User: The target is an archaeal PadR family transcriptional regulator: MSGTRPIKFRILEILLDGKEYWNYEIVSKIQEEYGMNSAYGRDSINFDIIELASGGMLKDVEQKIDEEGIYKKEFLLHKYVITDFGRSRGSDACLRNL

The starting antibody Fv is: VH: QVQLQQSGDDLVKPGASVKLSCKASGYDFLNYRIDWIKQRPGQGLEWIGRILANIREAYYNEIFKGKATLTVDISSSTAYIQLSSLSSEDSAVYFCARFDFLFSRNDYWGQGTSVTVSS VL: DIQMTQSPASLSASVGETVTITCRTSGDVYGELAWYQQKQGKSPQLLVYNANNLADGVPSRFSGSGSVTQYTLKISSLQPEDFGNYYCQHLFFPPLTFGGGTKVEIK

In silico complex, binder last:
Amino acid sequence: MSGTRPIKFRILEILLDGKEYWNYEIVSKIQEEYGMNSAYGRDSINFDIIELASGGMLKDVEQKIDEEGIYKKEFLLHKYVITDFGRSRGSDACLRNL
Amino acid sequence: QVQLQQSGDDLVKPGASVKLSCKASGYDFLNYRIDWIKQRPGQGLEWIGRILANIREAYYNEIFKGKATLTVDISSSTAYIQLSSLSSEDSAVYFCARFDFLFSRNDYWGQGTSVTVSS
Amino acid sequence: DIQMTQSPASLSASVGETVTITCRTSGDVYGELAWYQQKQGKSPQLLVYNANNLADGVPSRFSGSGSVTQYTLKISSLQPEDFGNYYCQHLFFPPLTFGGGTKVEIK
């Protein structure tokens, strides 16, 4: 793990630009960066995203059914944006863990 | 100052239920989680489960499903664990701990509540 | 479920010595591993989070390291107040299991 950020810090870092991202976009990027290419890895990253949103650091701004199976066919996809709280904590966390 | 104050120790009969409390202060209760951890005398720590105060949802270690029920009262910033169908295996100290999901740590712990199940 | 194997189960050391406690995980926890100290009759206290970050107020003689499935807590220059039990915990994905613990006794 030389120089690799904790996954939760990296999730917030990805969203620090203030843009909206679908859960599968965030998951895909983390899978590539961390080598977590299994279904278990995928689900673990999505769990972290949901927990950050439940903690008020991300906001769920749009939903749609995964008709094409981009992530999990027939599941609800979620689009997220960082909140002011998430931005504050994420900036501090990312700086401290360098 | 972050503080988790747990309810007093209990002596209970087998088959009964008990509800333990954990009152949080010194932080925004909705922005953190509460974990519950069991420790039997002279033994190690067992993670029971976690409750998300802002949405009142809990998830559990599979071995505690049906034994433990986690709830919260947001207005009083208090978390609860209810233990049902008590047996001698449930005699333990029960800790609540604040979970900081971003930093992946239980940074503040309550003082623990001892539950003794005796016939 | 990720299993946690902590070793040694107990150790005895003199003040000033360096001791090392190891935690092995049955699967990759991606550095989401914490260490706690518990004195007799007290609540656990956080020492290290994310494998190698010291919690606020923890003396610098404590350090954490490791990755993937093997993690280490090192106590340099052991002090009398370091007597107690030490536990690792992974916080990657539920259940968030603890290691079996290590009892540190000072001679």

Where do they meet?

Expert: The site is mostly helical. With each chain numbered sequentially, heavy-chain CDR-H3 lies against target K8, F9, L12, M57 and R89. The other heavy-chain loops reach target E51, S54 and F85, while the light chain covers target I7, M36, Y40, S44 and F47. All structures and outcomes here are computed, not measured.

User: Heavy-chain D100 forms a salt bridge with target R89, heavy-chain F103 touches target F9 and A93, and light-chain F93 meets target Y40, S44 and F47. Does heavy-chain D100Y + heavy-chain F103E + light-chain F93Y improve binding?

Expert: No, predicted binding declines sharply, and no reliable pose emerges. Losing the salt bridge and putting a charge beside hydrophobic residues could both contribute.

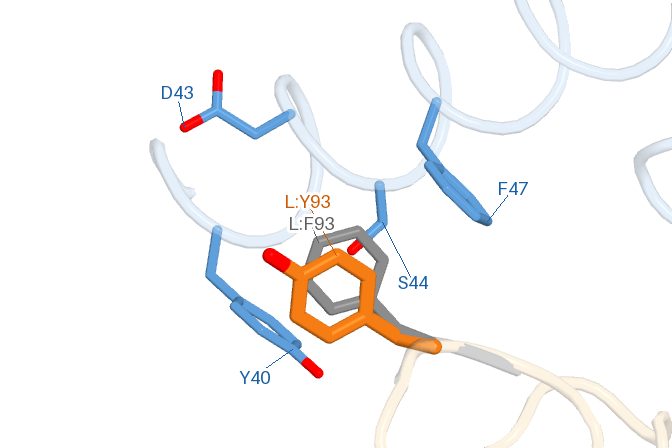
Light-chain F93Y is overlaid on the earlier pose near target Y40, S44 and F47, with the old side chain gray, the new orange and target residues blue. Throughout, dashed lines are the polar contacts of just the one model drawn; the description keeps to bonds found in a majority of the models.

User: Heavy-chain Y59 hydrogen-bonds to target E51, and light-chain Y30 rests on target I7 and M36. What is the effect of heavy-chain Y59D + heavy-chain D100L + light-chain Y30P, which also removes target R89's partner?

Expert: Strongly unfavourable: predicted binding suffers, and the placement is uncertain. Aspartate might repel target E51, but no single substitution can be blamed.

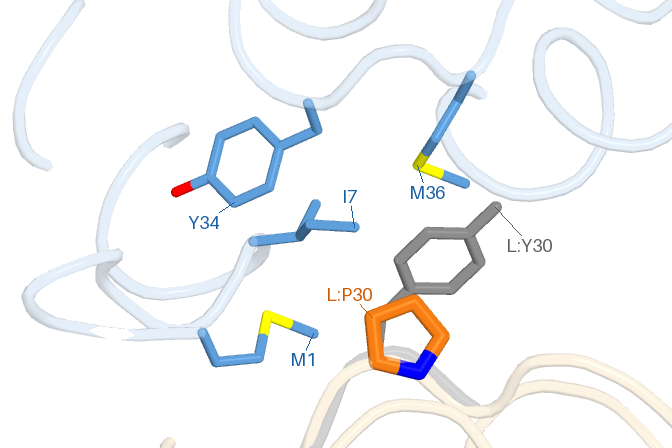
Light-chain Y30P is overlaid on the earlier pose near target I7 and M36.

User: Heavy-chain L102 nestles among target K8, F9, L12, M57 and R89. With heavy-chain L102V alone, is there gain, loss or no real change?

Expert: A large predicted loss, with no dependable pose. Valine is shorter and branches nearer the backbone, so it probably cannot fill this largely hydrophobic pocket.

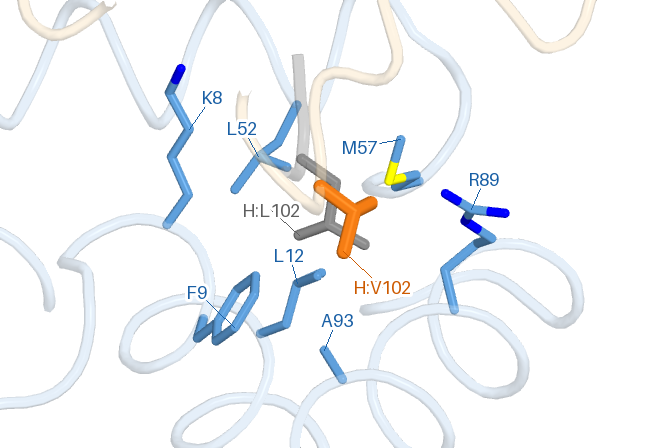
Heavy-chain L102V is shown with target F9, L12, M57 and R89.

User: Heavy-chain R33 touches target S54 and holds target E51 by a salt bridge and a backbone hydrogen bond. Heavy-chain F101 contacts target K8, D48, E51 and L52, and light-chain Y30 meets target I7 and M36. How does heavy-chain R33L + heavy-chain F101L + light-chain Y30K rank?

Expert: Far below the best design so far in predicted binding. No trustworthy pose shows whether the lost charge pair or the lost rings matter more.

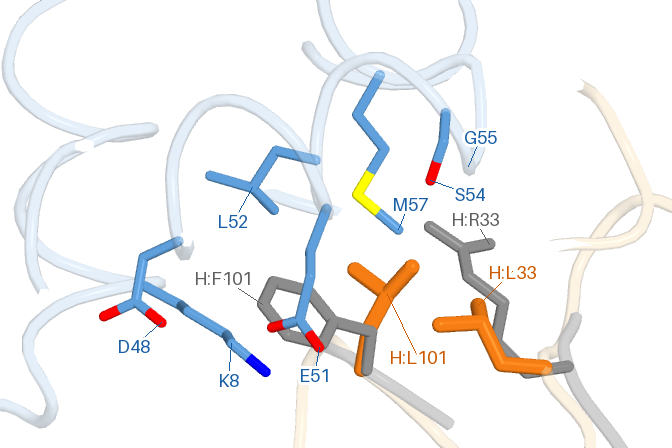
Heavy-chain F101L + heavy-chain R33L appears with target K8, E51 and S54.

User: Does heavy-chain D100Q alone, replacing the partner of target R89, strengthen binding?

Expert: No, predicted binding gets much weaker, and the pose is unresolved. Glutamine is polar but neutral and longer, suggesting that a well-placed negative charge matters here.

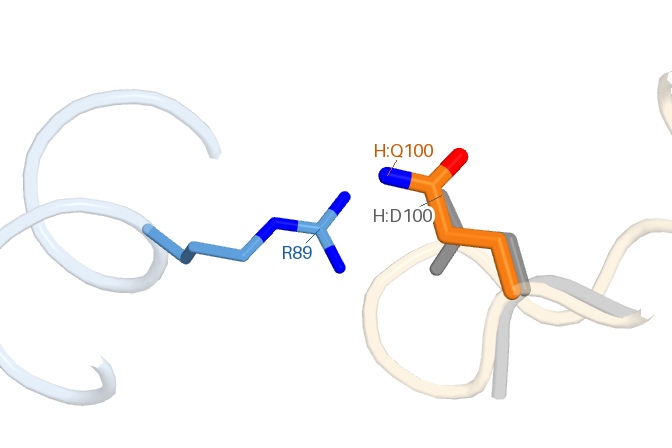
Heavy-chain D100Q is overlaid on the earlier pose beside target R89.

User: Heavy-chain L52 grazes target E51 and S54, and heavy-chain F101's backbone hydrogen-bonds to target K8. Light-chain E32 pairs with that lysine but lies near the like-charged target D48. Does heavy-chain L52Y + heavy-chain F101L + light-chain E32D improve binding?

Expert: No, modelled binding declines steeply. Without a settled pose, disruption around target K8 is only a plausible explanation.

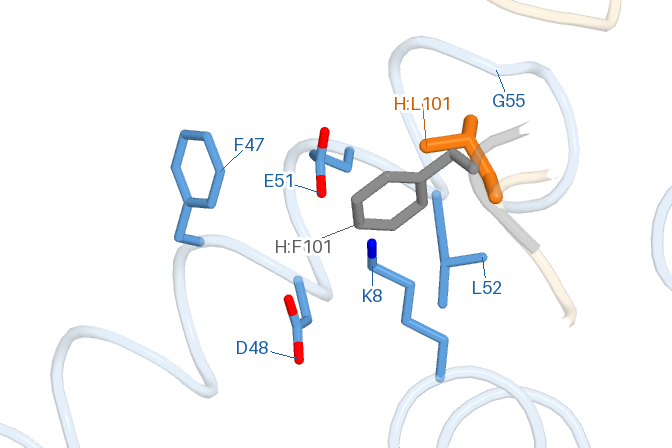
Heavy-chain F101L is shown with target K8, D48, E51 and L52.

User: Heavy-chain N31 touches target F85, light-chain E32 pairs with target K8, and light-chain F93 covers target Y40, S44 and F47. How would you characterise heavy-chain N31S + light-chain E32A + light-chain F93M?

Expert: Neutral: predicted binding is essentially unaltered, so the starting design stays. Serine and alanine make no steady contact, while methionine keeps target S44 and F47. Relief of repulsion from target D48 may offset the lost salt bridge.

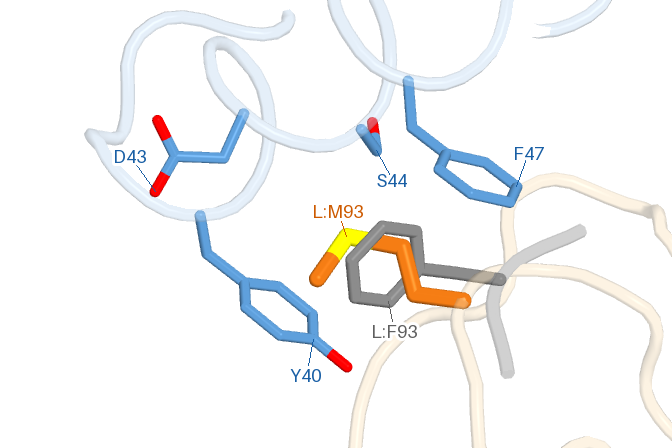
Light-chain F93M is shown with target Y40, S44 and F47.

User: Heavy-chain F101 and L102 both lean on target K8 and its surroundings, and light-chain Y30 on target I7 and M36. Is heavy-chain F101P + heavy-chain L102F + light-chain Y30H a gain, a loss or neither?

Expert: No real change is predicted, and it is not kept. Proline retains the backbone hydrogen bond to target K8 and touches target M57. Phenylalanine fills the pocket and reaches target A93, while histidine keeps tyrosine's partners. The new phenyl ring may compensate for the one lost next door.

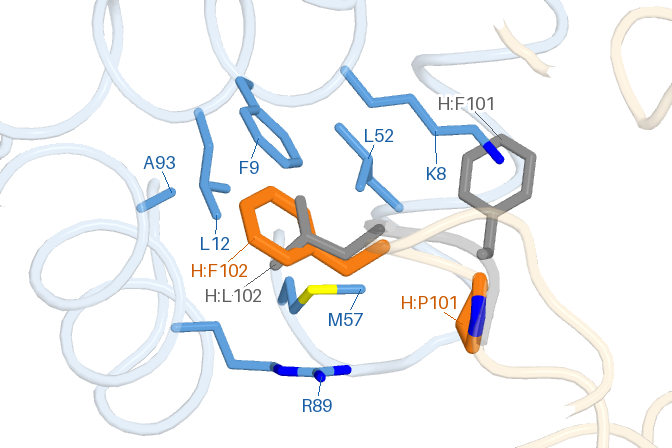
Heavy-chain F101P + heavy-chain L102F appears with target K8, F9, M57 and A93.

User: How does light-chain Y30H alone rank, replacing the ring on target I7 and M36?

Expert: Above the starting design in predicted binding, so it becomes the best design so far. Histidine makes no steady contact in this model, other light-chain packing loosens, and heavy-chain R105 nears the like-charged target R89. The contacts do not explain the gain.

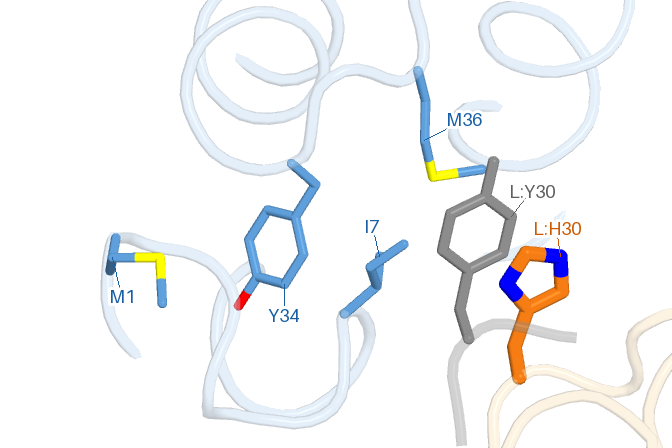
Light-chain Y30H is shown with target I7, Y34 and M36.

User: Heavy-chain A53 and light-chain G31 have no steady contact, and light-chain N53 only brushes target N97. Does heavy-chain A53P + light-chain G31N + light-chain N53T strengthen binding?

Expert: No, predicted binding gets weaker. None of the new residues engages the target, although packing elsewhere on target Y40, S44 and F47 increases. Adding proline or removing glycine might strain a loop.

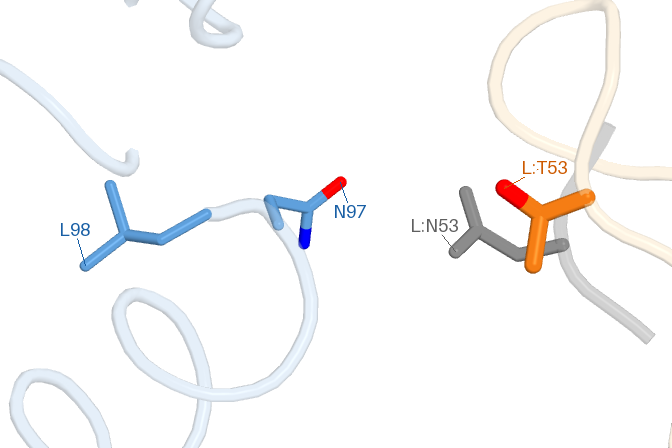
Light-chain N53T is shown with target N97 and L98.

User: Heavy-chain L30 skims target S54, light-chain N53 skims target N97, and light-chain F93 now lacks a steady partner. Does heavy-chain L30T + light-chain N53T + light-chain F93G improve binding?

Expert: Yes, predicted binding improves, and all three substitutions are carried forward. Heavy-chain T30 still skims target S54 and the other two make no steady contact, so the interface offers no clear reason.

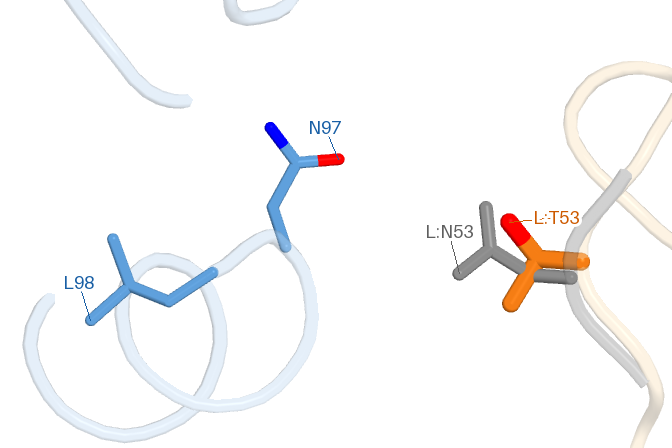
Light-chain N53T appears beside target N97 and L98.

User: Light-chain F92 now only grazes target Y40. What is the effect of light-chain F92L?

Expert: Very unfavourable: predicted binding suffers. Leucine touches target M36 and the antibody shifts. Heavy-chain R50 gains a salt bridge with target E51, but heavy-chain N31 and Y32 leave target F85, and the latter loses its hydrogen bond to target R89. The ring may help set the overall orientation.

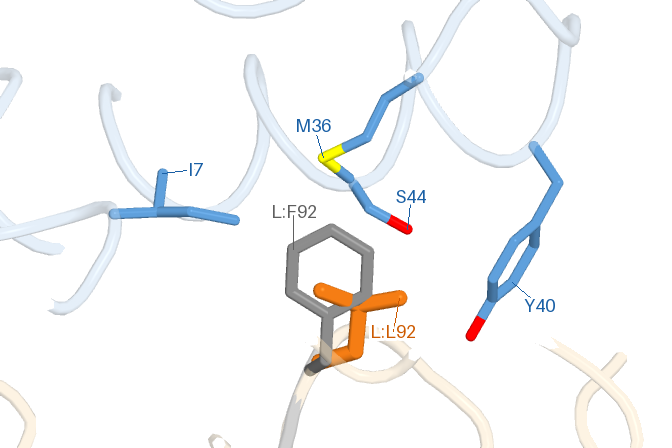
Light-chain F92L appears near target M36 and Y40, with the old binder overlaid on the new pose.

User: Heavy-chain N31 meets target F85, heavy-chain F101 lies against target K8, D48, E51 and L52, and light-chain G31 has no steady partner. Is heavy-chain N31R + heavy-chain F101L + light-chain G31N a gain, a loss or neither?

Expert: A large predicted loss, with no convincing placement. Heavy-chain F101L recurs in poor variants, making it a suspect.

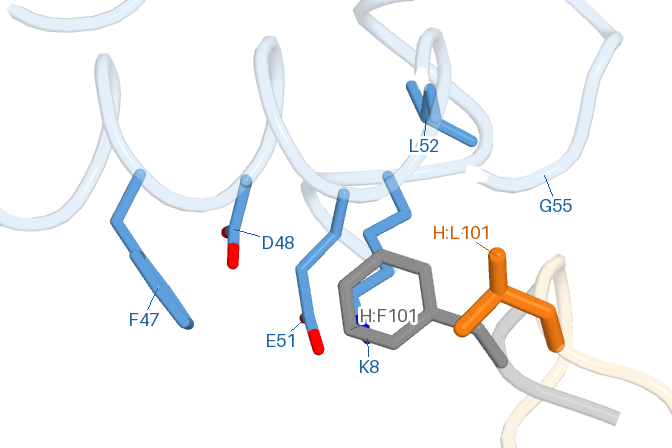
Heavy-chain F101L appears among target K8, D48, E51 and L52.

User: Light-chain E32 forms a salt bridge with target K8. Where does light-chain E32D rank?

Expert: Far below the best design so far in predicted binding, with an uncertain pose. Alanine is tolerated in an earlier combination, so losing the bridge may not be the whole story. The shorter aspartate perhaps reaches target K8 poorly while keeping a costly charge near target D48.

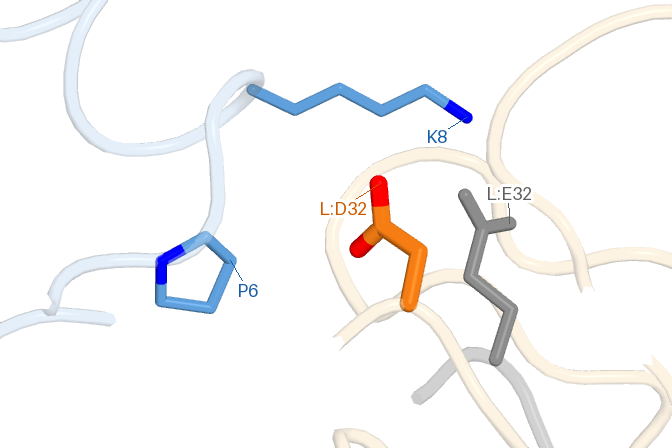
Light-chain E32D is shown with target P6 and K8.

User: Heavy-chain N54 hydrogen-bonds to the backbone of target S54, heavy-chain F101 holds target K8, and light-chain F92 brushes target Y40. Does heavy-chain N54S + heavy-chain F101L + light-chain F92G strengthen binding?

Expert: No, binding is expected to be far weaker, and no clear pose forms. Removing either aromatic ring could be responsible.

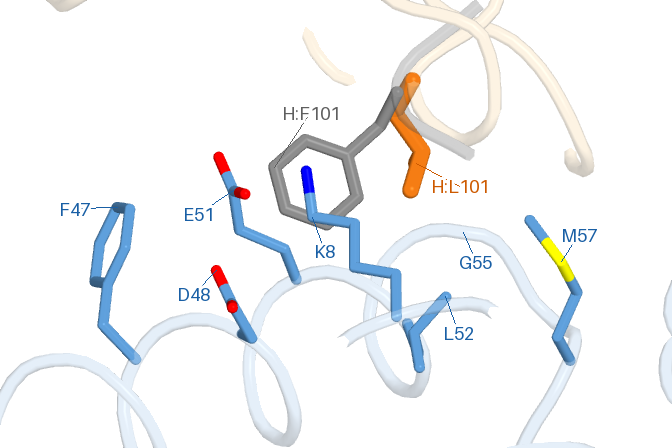
Heavy-chain F101L is shown with target K8, E51, L52 and M57.

User: Does heavy-chain F101L alone, replacing the ring against target K8, D48, E51 and L52, improve binding?

Expert: No, predicted binding declines sharply, again without a reliable pose. This substitution could therefore account for the earlier losses that include it. Branched leucine may fit poorly where a flat ring lies, although the tolerated proline combination suggests that an aromatic is not always required.

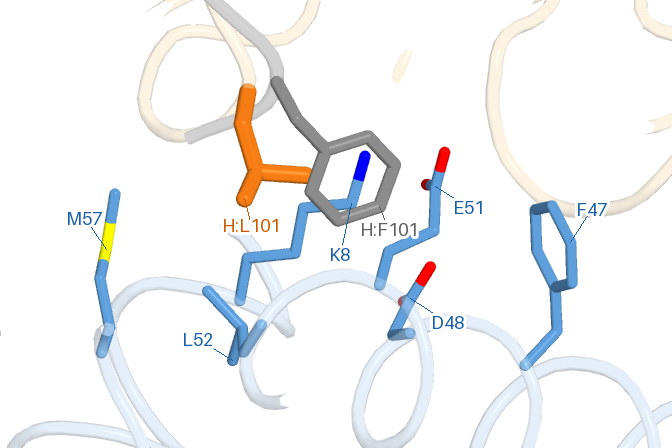
Heavy-chain F101L appears with target K8, D48, E51 and L52.

User: Heavy-chain F101 and light-chain E32 both engage target K8, while heavy-chain N106 has no steady contact. How would you characterise heavy-chain F101L + heavy-chain N106L + light-chain E32D?

Expert: Strongly unfavourable: computed binding suffers and the placement is unresolved. Two of these substitutions are damaging alone, so little can be inferred about heavy-chain N106L.

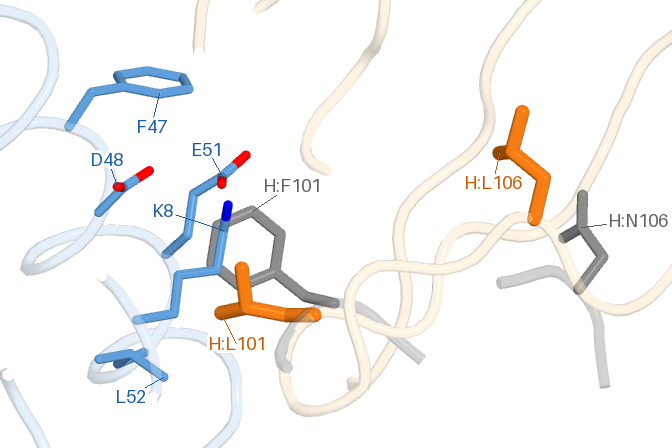
Heavy-chain F101L + heavy-chain N106L is shown with target K8, D48 and E51.

User: Heavy-chain N31 touches target F85, heavy-chain R33 pairs with target E51, and heavy-chain N54 bonds to target S54's backbone. Is heavy-chain N31R + heavy-chain R33G + heavy-chain N54S a gain, a loss or neither?

Expert: A large predicted gain, and all three are kept. Arginine still touches target F85, serine preserves the hydrogen bond, and glycine makes no steady contact. The pose shifts: heavy-chain R50 takes over the salt bridge with target E51, heavy-chain L52 settles against target E51 and S54, and heavy-chain Y32 releases target F85 and R89. Glycine may make room for this arrangement, but no variant isolates it.

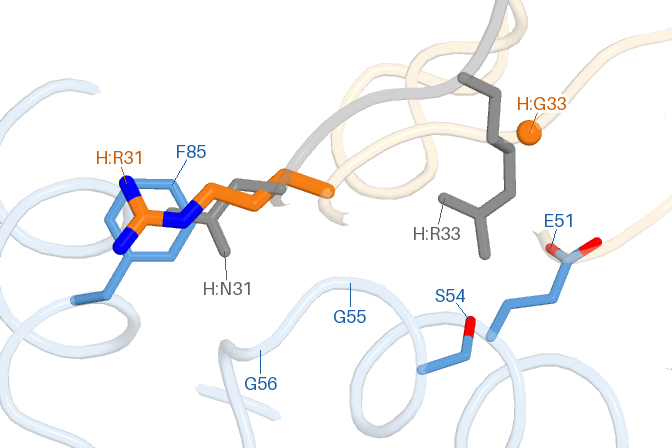
Heavy-chain N31R + heavy-chain R33G appears with target E51, S54 and F85.

User: Which design is best overall?

Expert: It carries heavy-chain L30T + N31R + R33G + N54S and light-chain Y30H + N53T + F93G. Its modelled interface is confident, and it is predicted to bind far better than the start.

Its sequence is: VH: QVQLQQSGDDLVKPGASVKLSCKASGYDFTRYGIDWIKQRPGQGLEWIGRILASIREAYYNEIFKGKATLTVDISSSTAYIQLSSLSSEDSAVYFCARFDFLFSRNDYWGQGTSVTVSS VL: DIQMTQSPASLSASVGETVTITCRTSGDVHGELAWYQQKQGKSPQLLVYNANTLADGVPSRFSGSGSVTQYTLKISSLQPEDFGNYYCQHLFGPPLTFGGGTKVEIK

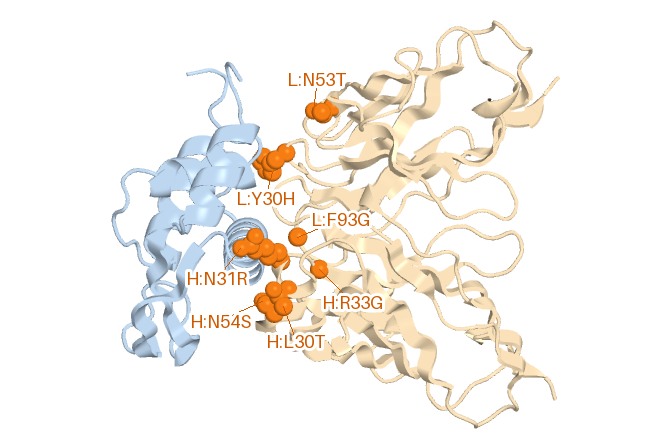
The final complex shows the target pale blue and the binder pale orange, with side chains that differ from the start as orange spheres.

User: What does this target want from a binder?

Expert: The predictions favour keeping the heavy-chain CDR-H3 core: acidic D100 against target R89, a large hydrophobic residue at 102 against target F9, L12 and M57, and F101 with its backbone bonded to target K8. They also favour an arginine for target E51, finally supplied by heavy-chain R50, and aromatic light-chain F92, which ends up against target I7, M36, Y40 and S44. Heavy-chain 33 and light-chain 93 accept glycine, at least in these combinations.

They disfavour neutralising heavy-chain D100, shortening heavy-chain L102 to valine, putting aspartate at light-chain 32, and placing leucine at heavy-chain 101 or light-chain 92. Each looks conservative, yet each alone brings a large predicted loss.